The starting design was a 79-residue helical minibinder that lay with its second and third helices against a bacterial T/G mismatch-specific endonuclease.

Target sequence: MSRIKSRDTKPEIRLRSLLHNLGYRFRLHRKDLPGNPDIVLPKYRKIIFVHGCFWHRHEGCKMAYKVKSNIEKWERKFSQNIRRDKTNKEKLIELGWDVHVIWECETKNDEILLRIINKIFQN

Starting binder: MNYYEYRDEHKRLVIEVDKVDKSDYPALIKEFDRLLSEFLDITDNASPDISEDDLQEYENAVMEKYIPTLKEMLRKINQ

Predicted starting complex, target first:
């Protein structure tokens, strides 16, 4: 495993490294759960998705580039993604999970990311 | 075009940005936007030859490489 596959993106790696250094136990890429969550922490009954800002449409974020051609097709694609995200979150909540989202742009600054993680696991 | 030819064309465009004059950037931006839109057509028709790993790799490349390249071209045009 000398090369990182595209499914293990740099944002996910940054989050995993920080969680590991903080002593959290987690499992990766559970395909048996709605939405194939990026990080599952069974001890805390928590799920964390790492969302790409472009594909999942992070509001107010520069990384959520507005494509200038085929606007209606792109709006349909983004709407499908947003509905899928909502449906998957709702299914996971029904299964008893506490579901969190961390945006790609939030993983690029260690102090911001640490603050978010502390809020997720607060107390 | 098939998915692998499409993917190779995007990779070529990223490399080309470093090789051309800024006066060519408007045409390259249009080509990036066109190729992004063609990806939706390819994935909507979901060929059995496209693995889930390949689709994820491309989606990640859009975030990590293609969008930042577009934004840098737009920044340089506005200088």
């Amino acid at each position: 495993m000398s090369r990182i596959k595209s499914r293990d993106t740099k944002p996910e790696i940054r989050l995993r490294s920080l969680l590991h250094n903080l002593g959290y136990r987690f499992r990766l890429h559970r395909k048996d759960l709605p939405g194939n969550p990026d990080i599952v922490l069974p001890k805390y009954r928590k799920i964390i998705f790492v969302h790409g800002c472009f594909w999942h449409r992070h509001e107010g974020c520069k990384m959520a580039y507005k494509v200038k051609s085929n606007i209606e097709k792109w709006e349909r694609k983004f709407s499908q993604n947003i509905r899928r995200d909502k449906t998957n979150k709702e299914k996971l909540i029904e299964l008893g999970w506490d579901v969190h989202v961390i945006w790609e742009c939030e993983t690029k600054n260690d102090e911001i990311l640490l603050r978010i993680i502390n809020k997720i696991f607060q107390n | 075009m098939n998915y692998y030819e499409y993917r190779d064309e995007h990779k070529r465009l990223v490399i080309e940005v470093d090789k051309v004059d800024k006066s060519d950037y408007p045409a390259l931006i249009k080509e990036f936007d066109r190729l992004l839109s063609e990806f939706l057509d390819i994935t909507d028709n979901a060929s059995p030859d496209i693995s889930e790993d390949d689709l994820q790799e491309y989606e990640n490349a859009v975030m990590e490489k293609y969008i930042p390249t577009l934004k840098e071209m737009l920044r340089k045009i506005n200088q």

Helix 2 met the target's Tyr65–Asn70 loop and the helical residues Lys73, Trp74 and Lys77. Helix 3 covered the target's Phe54 and Trp55 and reached its Lys62 and Glu104. All structures and effects on binding described here were computed, and none has been tested by experiment. Each mutant was built on the running best, initially the starting design, and compared with it.

## Mutant 1: L40Y, E64K

Binder Leu40 rested against target Lys73, Trp74 and Lys77, while Glu64 hydrogen-bonded to the target's Lys10 backbone. Replacing both was predicted to impair binding. The mutant could not be placed reliably; either the bulky ring or the charge reversal may have been responsible.

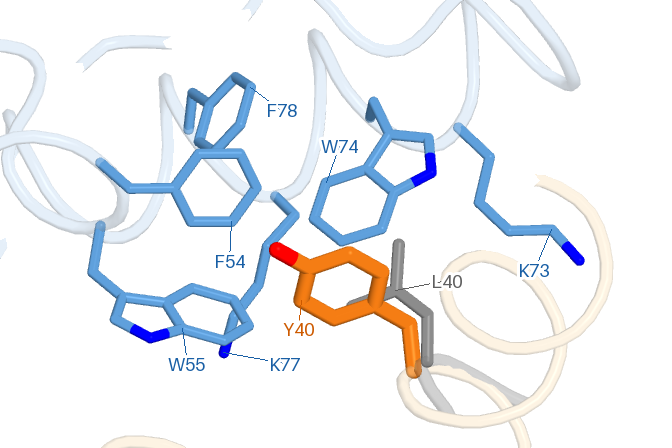
L40Y overlaid on the earlier pose, with the old side chain gray, the new one orange, and target residues including Lys73, Trp74 and Lys77 blue. Dashes in these pictures mark polar contacts in a single prediction; only those that persist from model to model count as bonds in the text.

## Mutant 2: E59A

Binder Glu59 lay against target Trp55 and hydrogen-bonded to it through its own backbone. With alanine, the modelled interface deteriorated. No dependable pose emerged to show why.

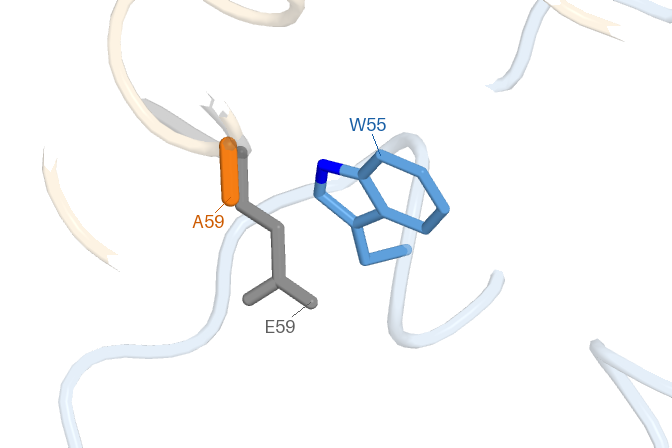
E59A overlaid on the earlier pose beside target Trp55.

## Mutant 3: L40K, V62R

Positive charges replaced binder Leu40, beside target Lys73, Trp74 and Lys77, and Val62, against target Phe54 and Trp55. The pair was predicted to impair binding. Placement was uncertain, but burying charge or bringing it near lysines would plausibly be costly.

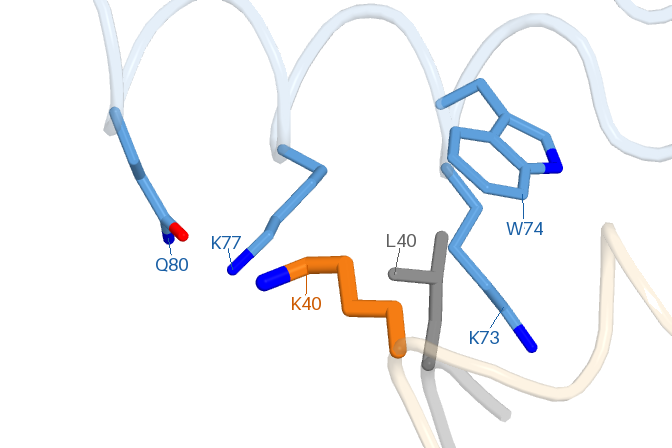
L40K overlaid on the earlier pose near target Lys73, Trp74 and Lys77.

## Mutant 4: F39Y, D41G, D53H, E59R

Binder Phe39 and Glu59 touched target Trp55, Asp41 formed a salt bridge with target Lys73, and Asp53 grazed target Ser6 and Arg7. The modelled interface deteriorated, leaving no clear pose. Glycine could not keep the salt bridge, one of several possible causes.

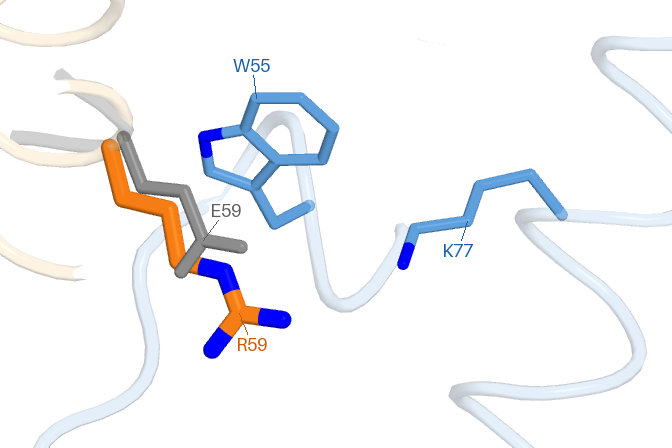
E59R overlaid on the earlier pose near target Trp55 and Lys77.

## Mutant 5: V62L

Binder Val62 sat against target Phe54 and Trp55. Enlarging it to leucine was predicted to impair binding. Without a trustworthy pose, the cause remained unclear.

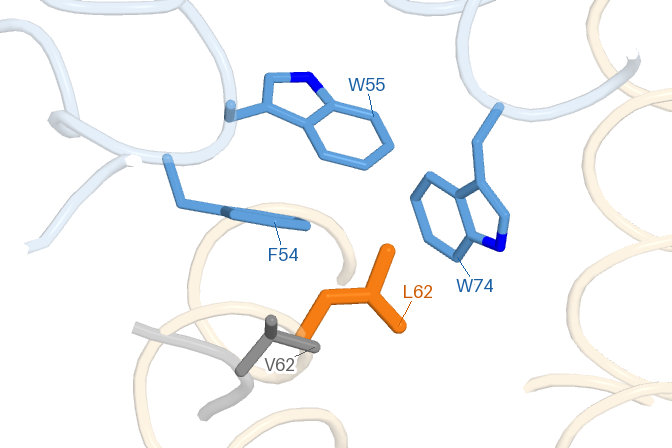
V62L beside target Phe54, Trp55 and Trp74.

## Mutant 6: M63Q

Binder Met63 touched target Gly52, Cys53, Phe54, Trp55 and Glu104. With glutamine the modelled interface improved, and this became the running best. Gln63 kept the Gly52 and Glu104 contacts, perhaps because an amide suited backbone and acidic neighbours. Elsewhere, binder Asp33 gained hydrogen bonds to target Ser69, while Ser37 lost its bond to target Asn70.

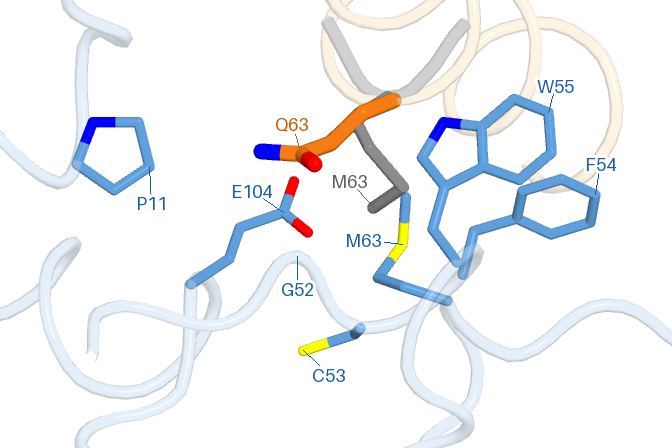
M63Q among target Gly52, Phe54, Trp55 and Glu104.

## Mutant 7: H10F, I42V, Y58F, Q63M

Binder Gln63 met target Gly52 and Glu104; the binder's His10, Ile42 and Tyr58 made no lasting target contact. The modelled interface deteriorated sharply, and the pose became uncertain. Undoing M63Q probably contributed, though the other replacements might have disturbed the binder's fold.

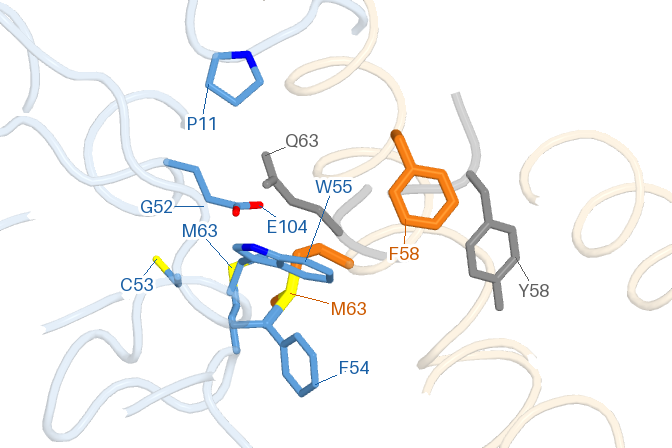
Q63M and Y58F with target Gly52, Phe54, Trp55 and Glu104.

## Mutant 8: F39Y

In the running best, binder Phe39 had no consistent target partner. Adding a hydroxyl left predicted binding essentially unchanged, and the replacement was not kept. Tyr39 reached target Trp55 and Trp74, but binder Asp33 lost contacts along target Val67–Ser69, possibly cancelling the gain.

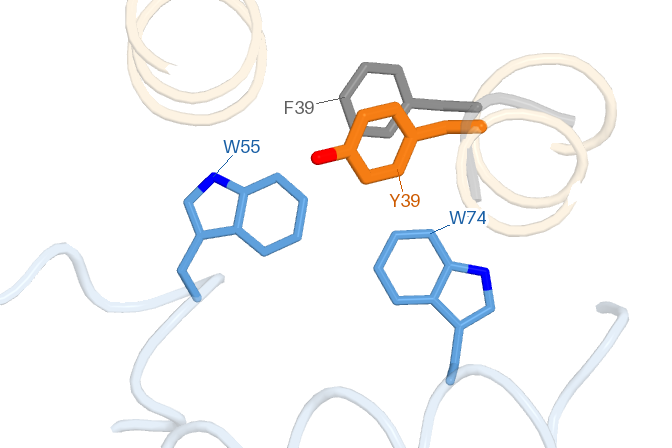
F39Y beside target Trp55 and Trp74.

## Mutant 9: E52I

Binder Glu52 only brushed target Ile4. Isoleucine there was predicted to impair binding severely. No reliable pose remained, and so light a contact did not explain the loss.

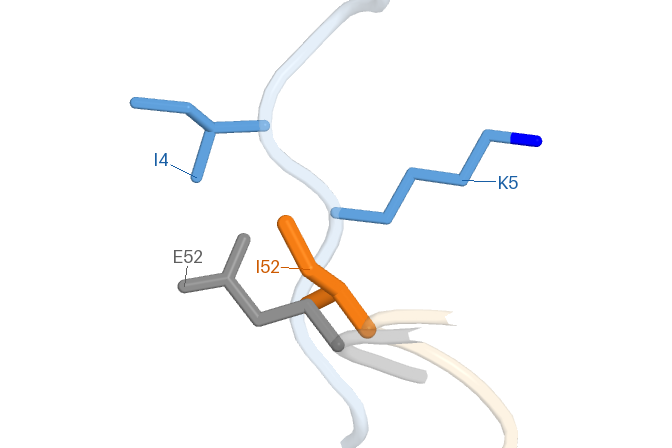
E52I overlaid on the earlier pose near target Ile4 and Lys5.

## Mutant 10: A61K, K71V

On helix 3, Ala61 had no stable target contact and Lys71 leaned on target Lys62. The modelled interface improved greatly, and both replacements were carried forward. Val71 touched target Lys62 and Met63, while binder Lys61 found no partner. Exchanging a like charge for a hydrophobic contact seemed the likeliest benefit, although neither replacement was tested alone.

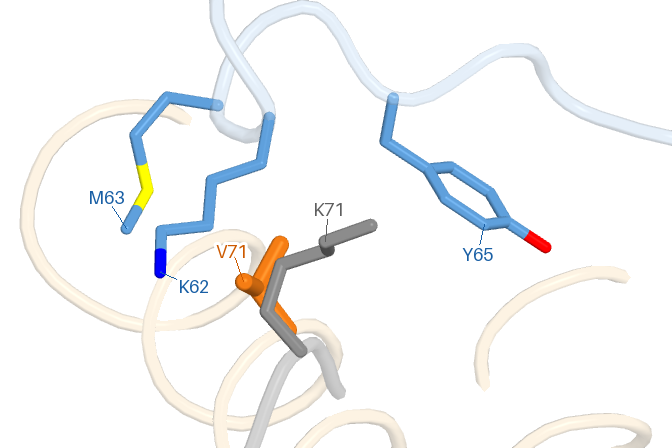
K71V beside target Lys62, Met63 and Tyr65.

## Mutant 11: I29D, D33N, L36I, E64D

Binder Asp33 hydrogen-bonded to target Tyr65, Lys68 and Ser69, and Leu36 nestled against target Tyr65, Val67 and Trp74. Binder Glu64 skimmed target Lys10, Pro11 and Glu104, whereas Ile29 had no regular partner. Together the replacements were predicted to impair binding.

The binder adopted a different pose, with Asn33's backbone bonded to target Asn70 and Ile36 touching only target Trp74. Asp64 formed a salt bridge with target Lys10 but approached the like-charged Glu12. Losing the hold on the loop probably outweighed that bridge.

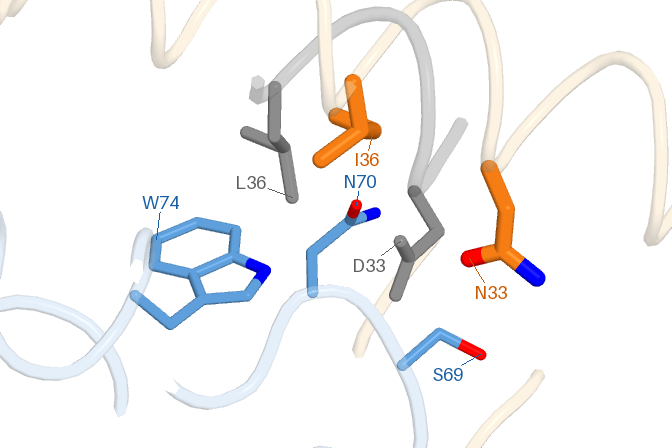
D33N and L36I near target Ser69, Asn70 and Trp74, with the old binder overlaid on the new pose.

## Mutant 12: Q63G, P68W

Binder Gln63 contacted target Gly52, Trp55 and Glu104, and Pro68 met target Met63. The modelled interface deteriorated markedly. In a shifted pose, Trp68 reached target Met63, Glu104 and Lys108, but Gly63 held nothing and Asp33 lost target Tyr65. Removing one side chain while adding bulk nearby may have tilted the binder, and new salt bridges elsewhere did not compensate.

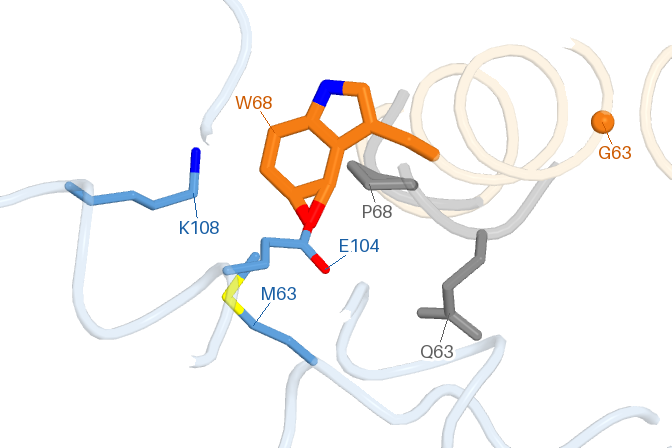
Q63G and P68W near target Met63, Glu104 and Lys108, with the old binder overlaid on the new pose.

## Mutant 13: S37D, Q63M

Binder Ser37 hydrogen-bonded to target Ser69 and Trp74, while Gln63 touched target Gly52, Trp55 and Glu104. This pair was predicted to impair binding. Asp37 bonded to target Asn70 instead, binder Met63 exchanged target Glu104 for Phe54, and Asp33 lost hydrogen bonds to target Ser69. A loosened loop or the missing amide could account for the result.

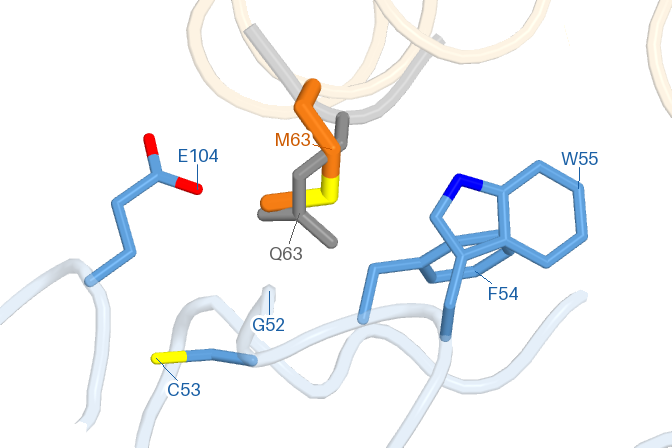
Q63M among target Gly52, Phe54, Trp55 and Glu104.

## Mutant 14: S37G, E64Y

Binder Ser37 bonded to target Ser69 and Trp74, and Glu64 lay just within reach of target Lys10, Pro11 and Glu104. The replacements were predicted to improve binding, and both entered the running best. Gly37's backbone bonded to target Asn70, Tyr64 lay against target Thr9, Pro11 and Glu104, and Leu36 gained a backbone bond to target Trp74. Glycine may have let helix 2 settle closer while the ring covered more surface; their contributions were not separated.

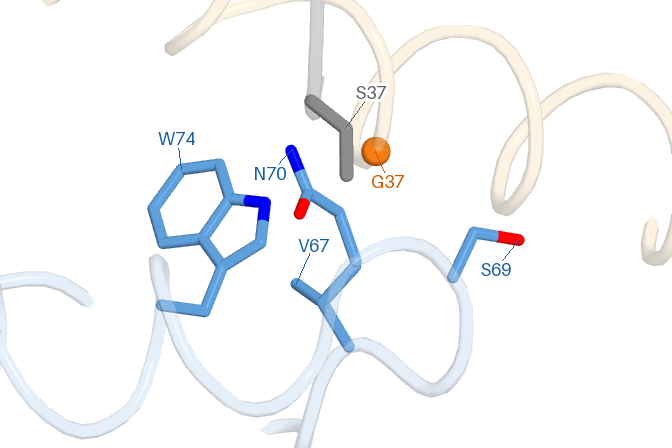
S37G beside target Val67, Ser69, Asn70 and Trp74.

## Mutant 15: F39Y, E59A, V62L, K65E

Binder Phe39, Glu59 and Val62 surrounded target Trp55, also touching target Trp74, Met1 and Phe54, respectively. Binder Lys65 had no persistent contact. The modelled interface improved, and all four replacements were kept.

The aromatic contacts survived, including Ala59's backbone bond to target Trp55, while Glu65 stayed unengaged and Asp33 lost some loop contacts. These changes did not explain the gain. Since E59A and V62L had each been unfavorable alone and F39Y neutral, their effects apparently depended on the surrounding sequence.

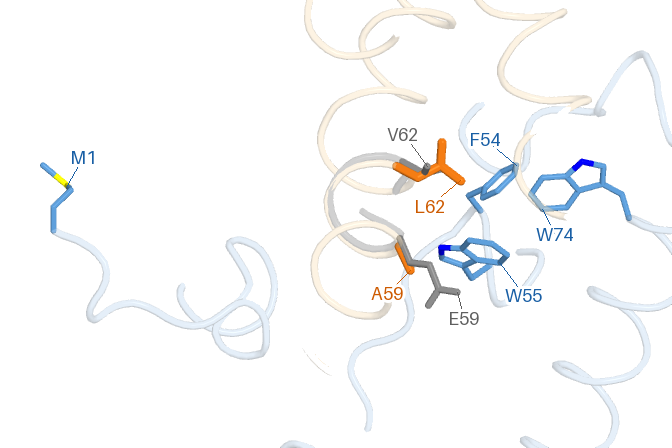
V62L and E59A with target Met1, Phe54, Trp55 and Trp74.

## Mutant 16: G37D, L40I, Q63M, E72Y

Binder Gly37 bonded to target Asn70, Leu40 met target Lys73, Trp74 and Lys77, and Gln63 touched target Trp55; Glu72 lacked a steady partner. The set was predicted to impair binding greatly. No convincing pose emerged, though aspartate and a β-branched isoleucine might have crowded helix 2 against the target.

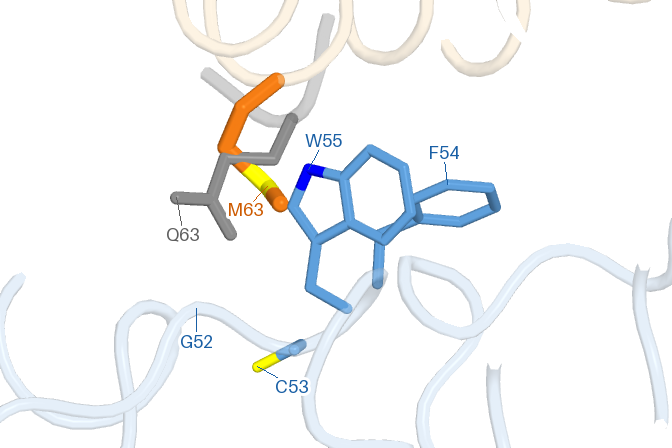
Q63M overlaid on the earlier pose near target Gly52, Cys53, Phe54 and Trp55.

## Mutant 17: D44Q, D53N, Y64N, I67N

Binder Asp44 formed a salt bridge with target Lys73, Tyr64 covered target Pro11 and Glu104, and Ile67 sat among target Phe54, Met63 and Tyr65. Binder Asp53 was unengaged. With amides throughout, the modelled interface deteriorated severely. The pose was unresolved, plausibly because a charge pair and hydrophobic surface disappeared together.

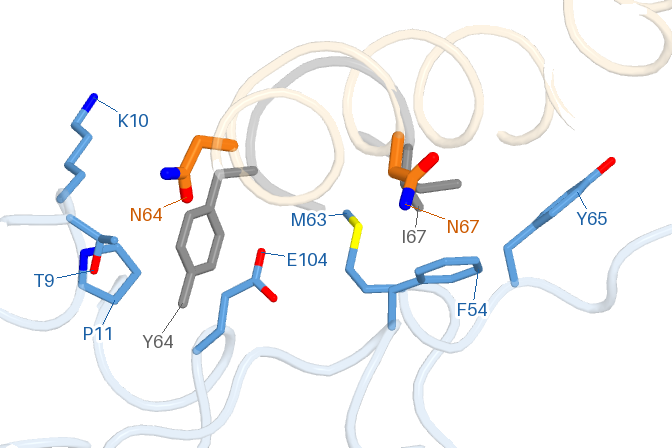
I67N and Y64N overlaid on the earlier pose near target Pro11, Phe54, Met63, Tyr65 and Glu104.

## Mutant 18: Y64N, I67L

Binder Tyr64 rested on target Pro11 and Glu104, and Ile67 bridged target Phe54, Met63 and Tyr65. Replacing them was predicted to impair binding substantially. Asn64 merely grazed target Glu104, and Leu67 retained only target Phe54. Although binder Asp33 regained loop contacts, the lost packing probably mattered more.

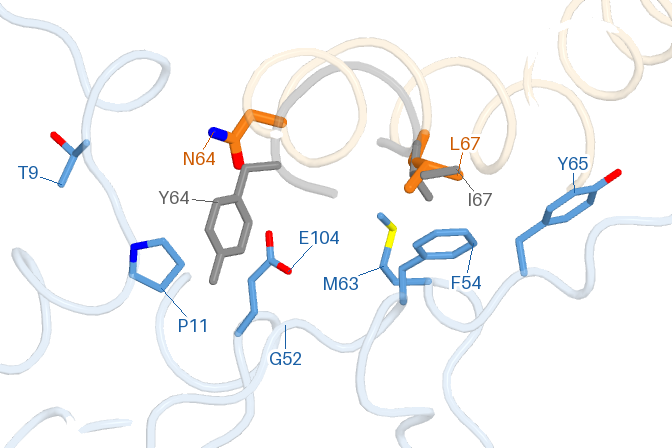
I67L and Y64N with target Pro11, Phe54, Met63, Tyr65 and Glu104.

## Mutant 19: L36Y, L40R, E57L, Y64F

Binder Leu36 and Leu40 flanked target Trp74, Tyr64 touched target Pro11 and Glu104, and Glu57 had no sustained contact. The modelled interface deteriorated greatly, with no credible placement. Crowding around target Trp74 or repulsion from the neighbouring lysines was plausible, so the importance of Tyr64's hydroxyl remained unknown.

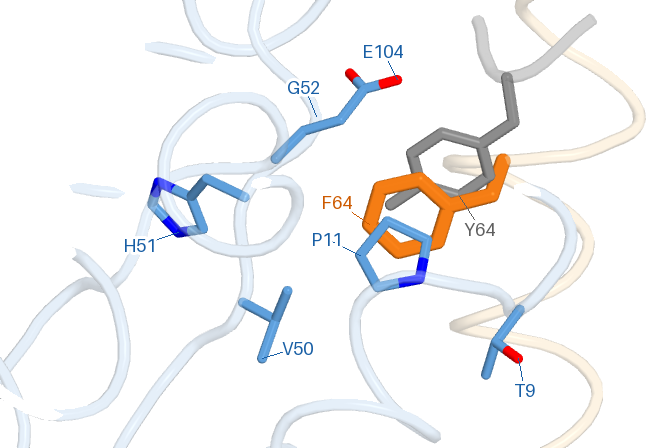
Y64F beside target Thr9, Pro11 and Glu104.

## What the predictions favored

The overall best was mutant 15, with a confidently modelled interface that was greatly improved over the start. It carried S37G, F39Y, E59A, A61K, V62L, M63Q, E64Y, K65E and K71V.

Final binder: MNYYEYRDEHKRLVIEVDKVDKSDYPALIKEFDRLLGEYLDITDNASPDISEDDLQEYANKLQYEYIPTLVEMLRKINQ

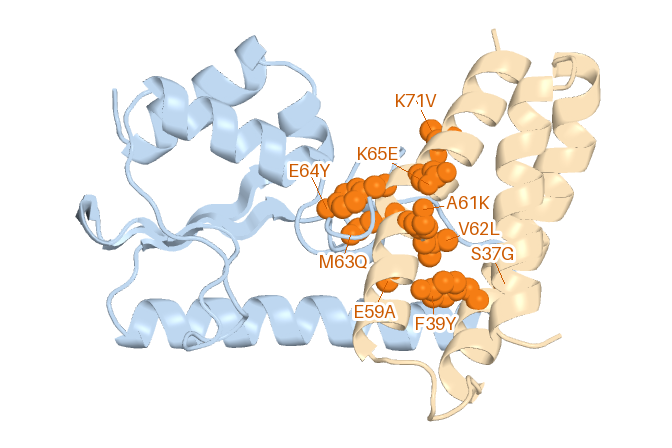
The final complex, with the target pale blue, the binder pale orange and the replaced side chains as orange spheres.

On binder helix 2, the predictions favored leucines at 36 and 40 around target Trp74, an aromatic ring at 39 against target Trp55 and Trp74, and glycine at 37 beside the loop. Aspartates bordered this patch, with Asp33 bonding to target Tyr65 and Asp41 and Asp44 pairing with target Lys73.

On helix 3, they favored a backbone bond from 59 to target Trp55, an aliphatic side chain at 62, and glutamine over methionine at 63, the only gain isolated by a single replacement. Tyrosine at 64 covered target Pro11 and Glu104, while Ile67, Pro68, Leu70, Val71 and Leu74 offered a nonpolar face to the target's Lys62–Tyr65 loop.

Mostly on the evidence of combined replacements, the predictions argued against positive charge at binder positions 40 and 62, bulky rings at 36, 40 and 68, aspartate at 37, and asparagine at 64 or 67. They also disfavored isoleucine at 52, despite its peripheral position.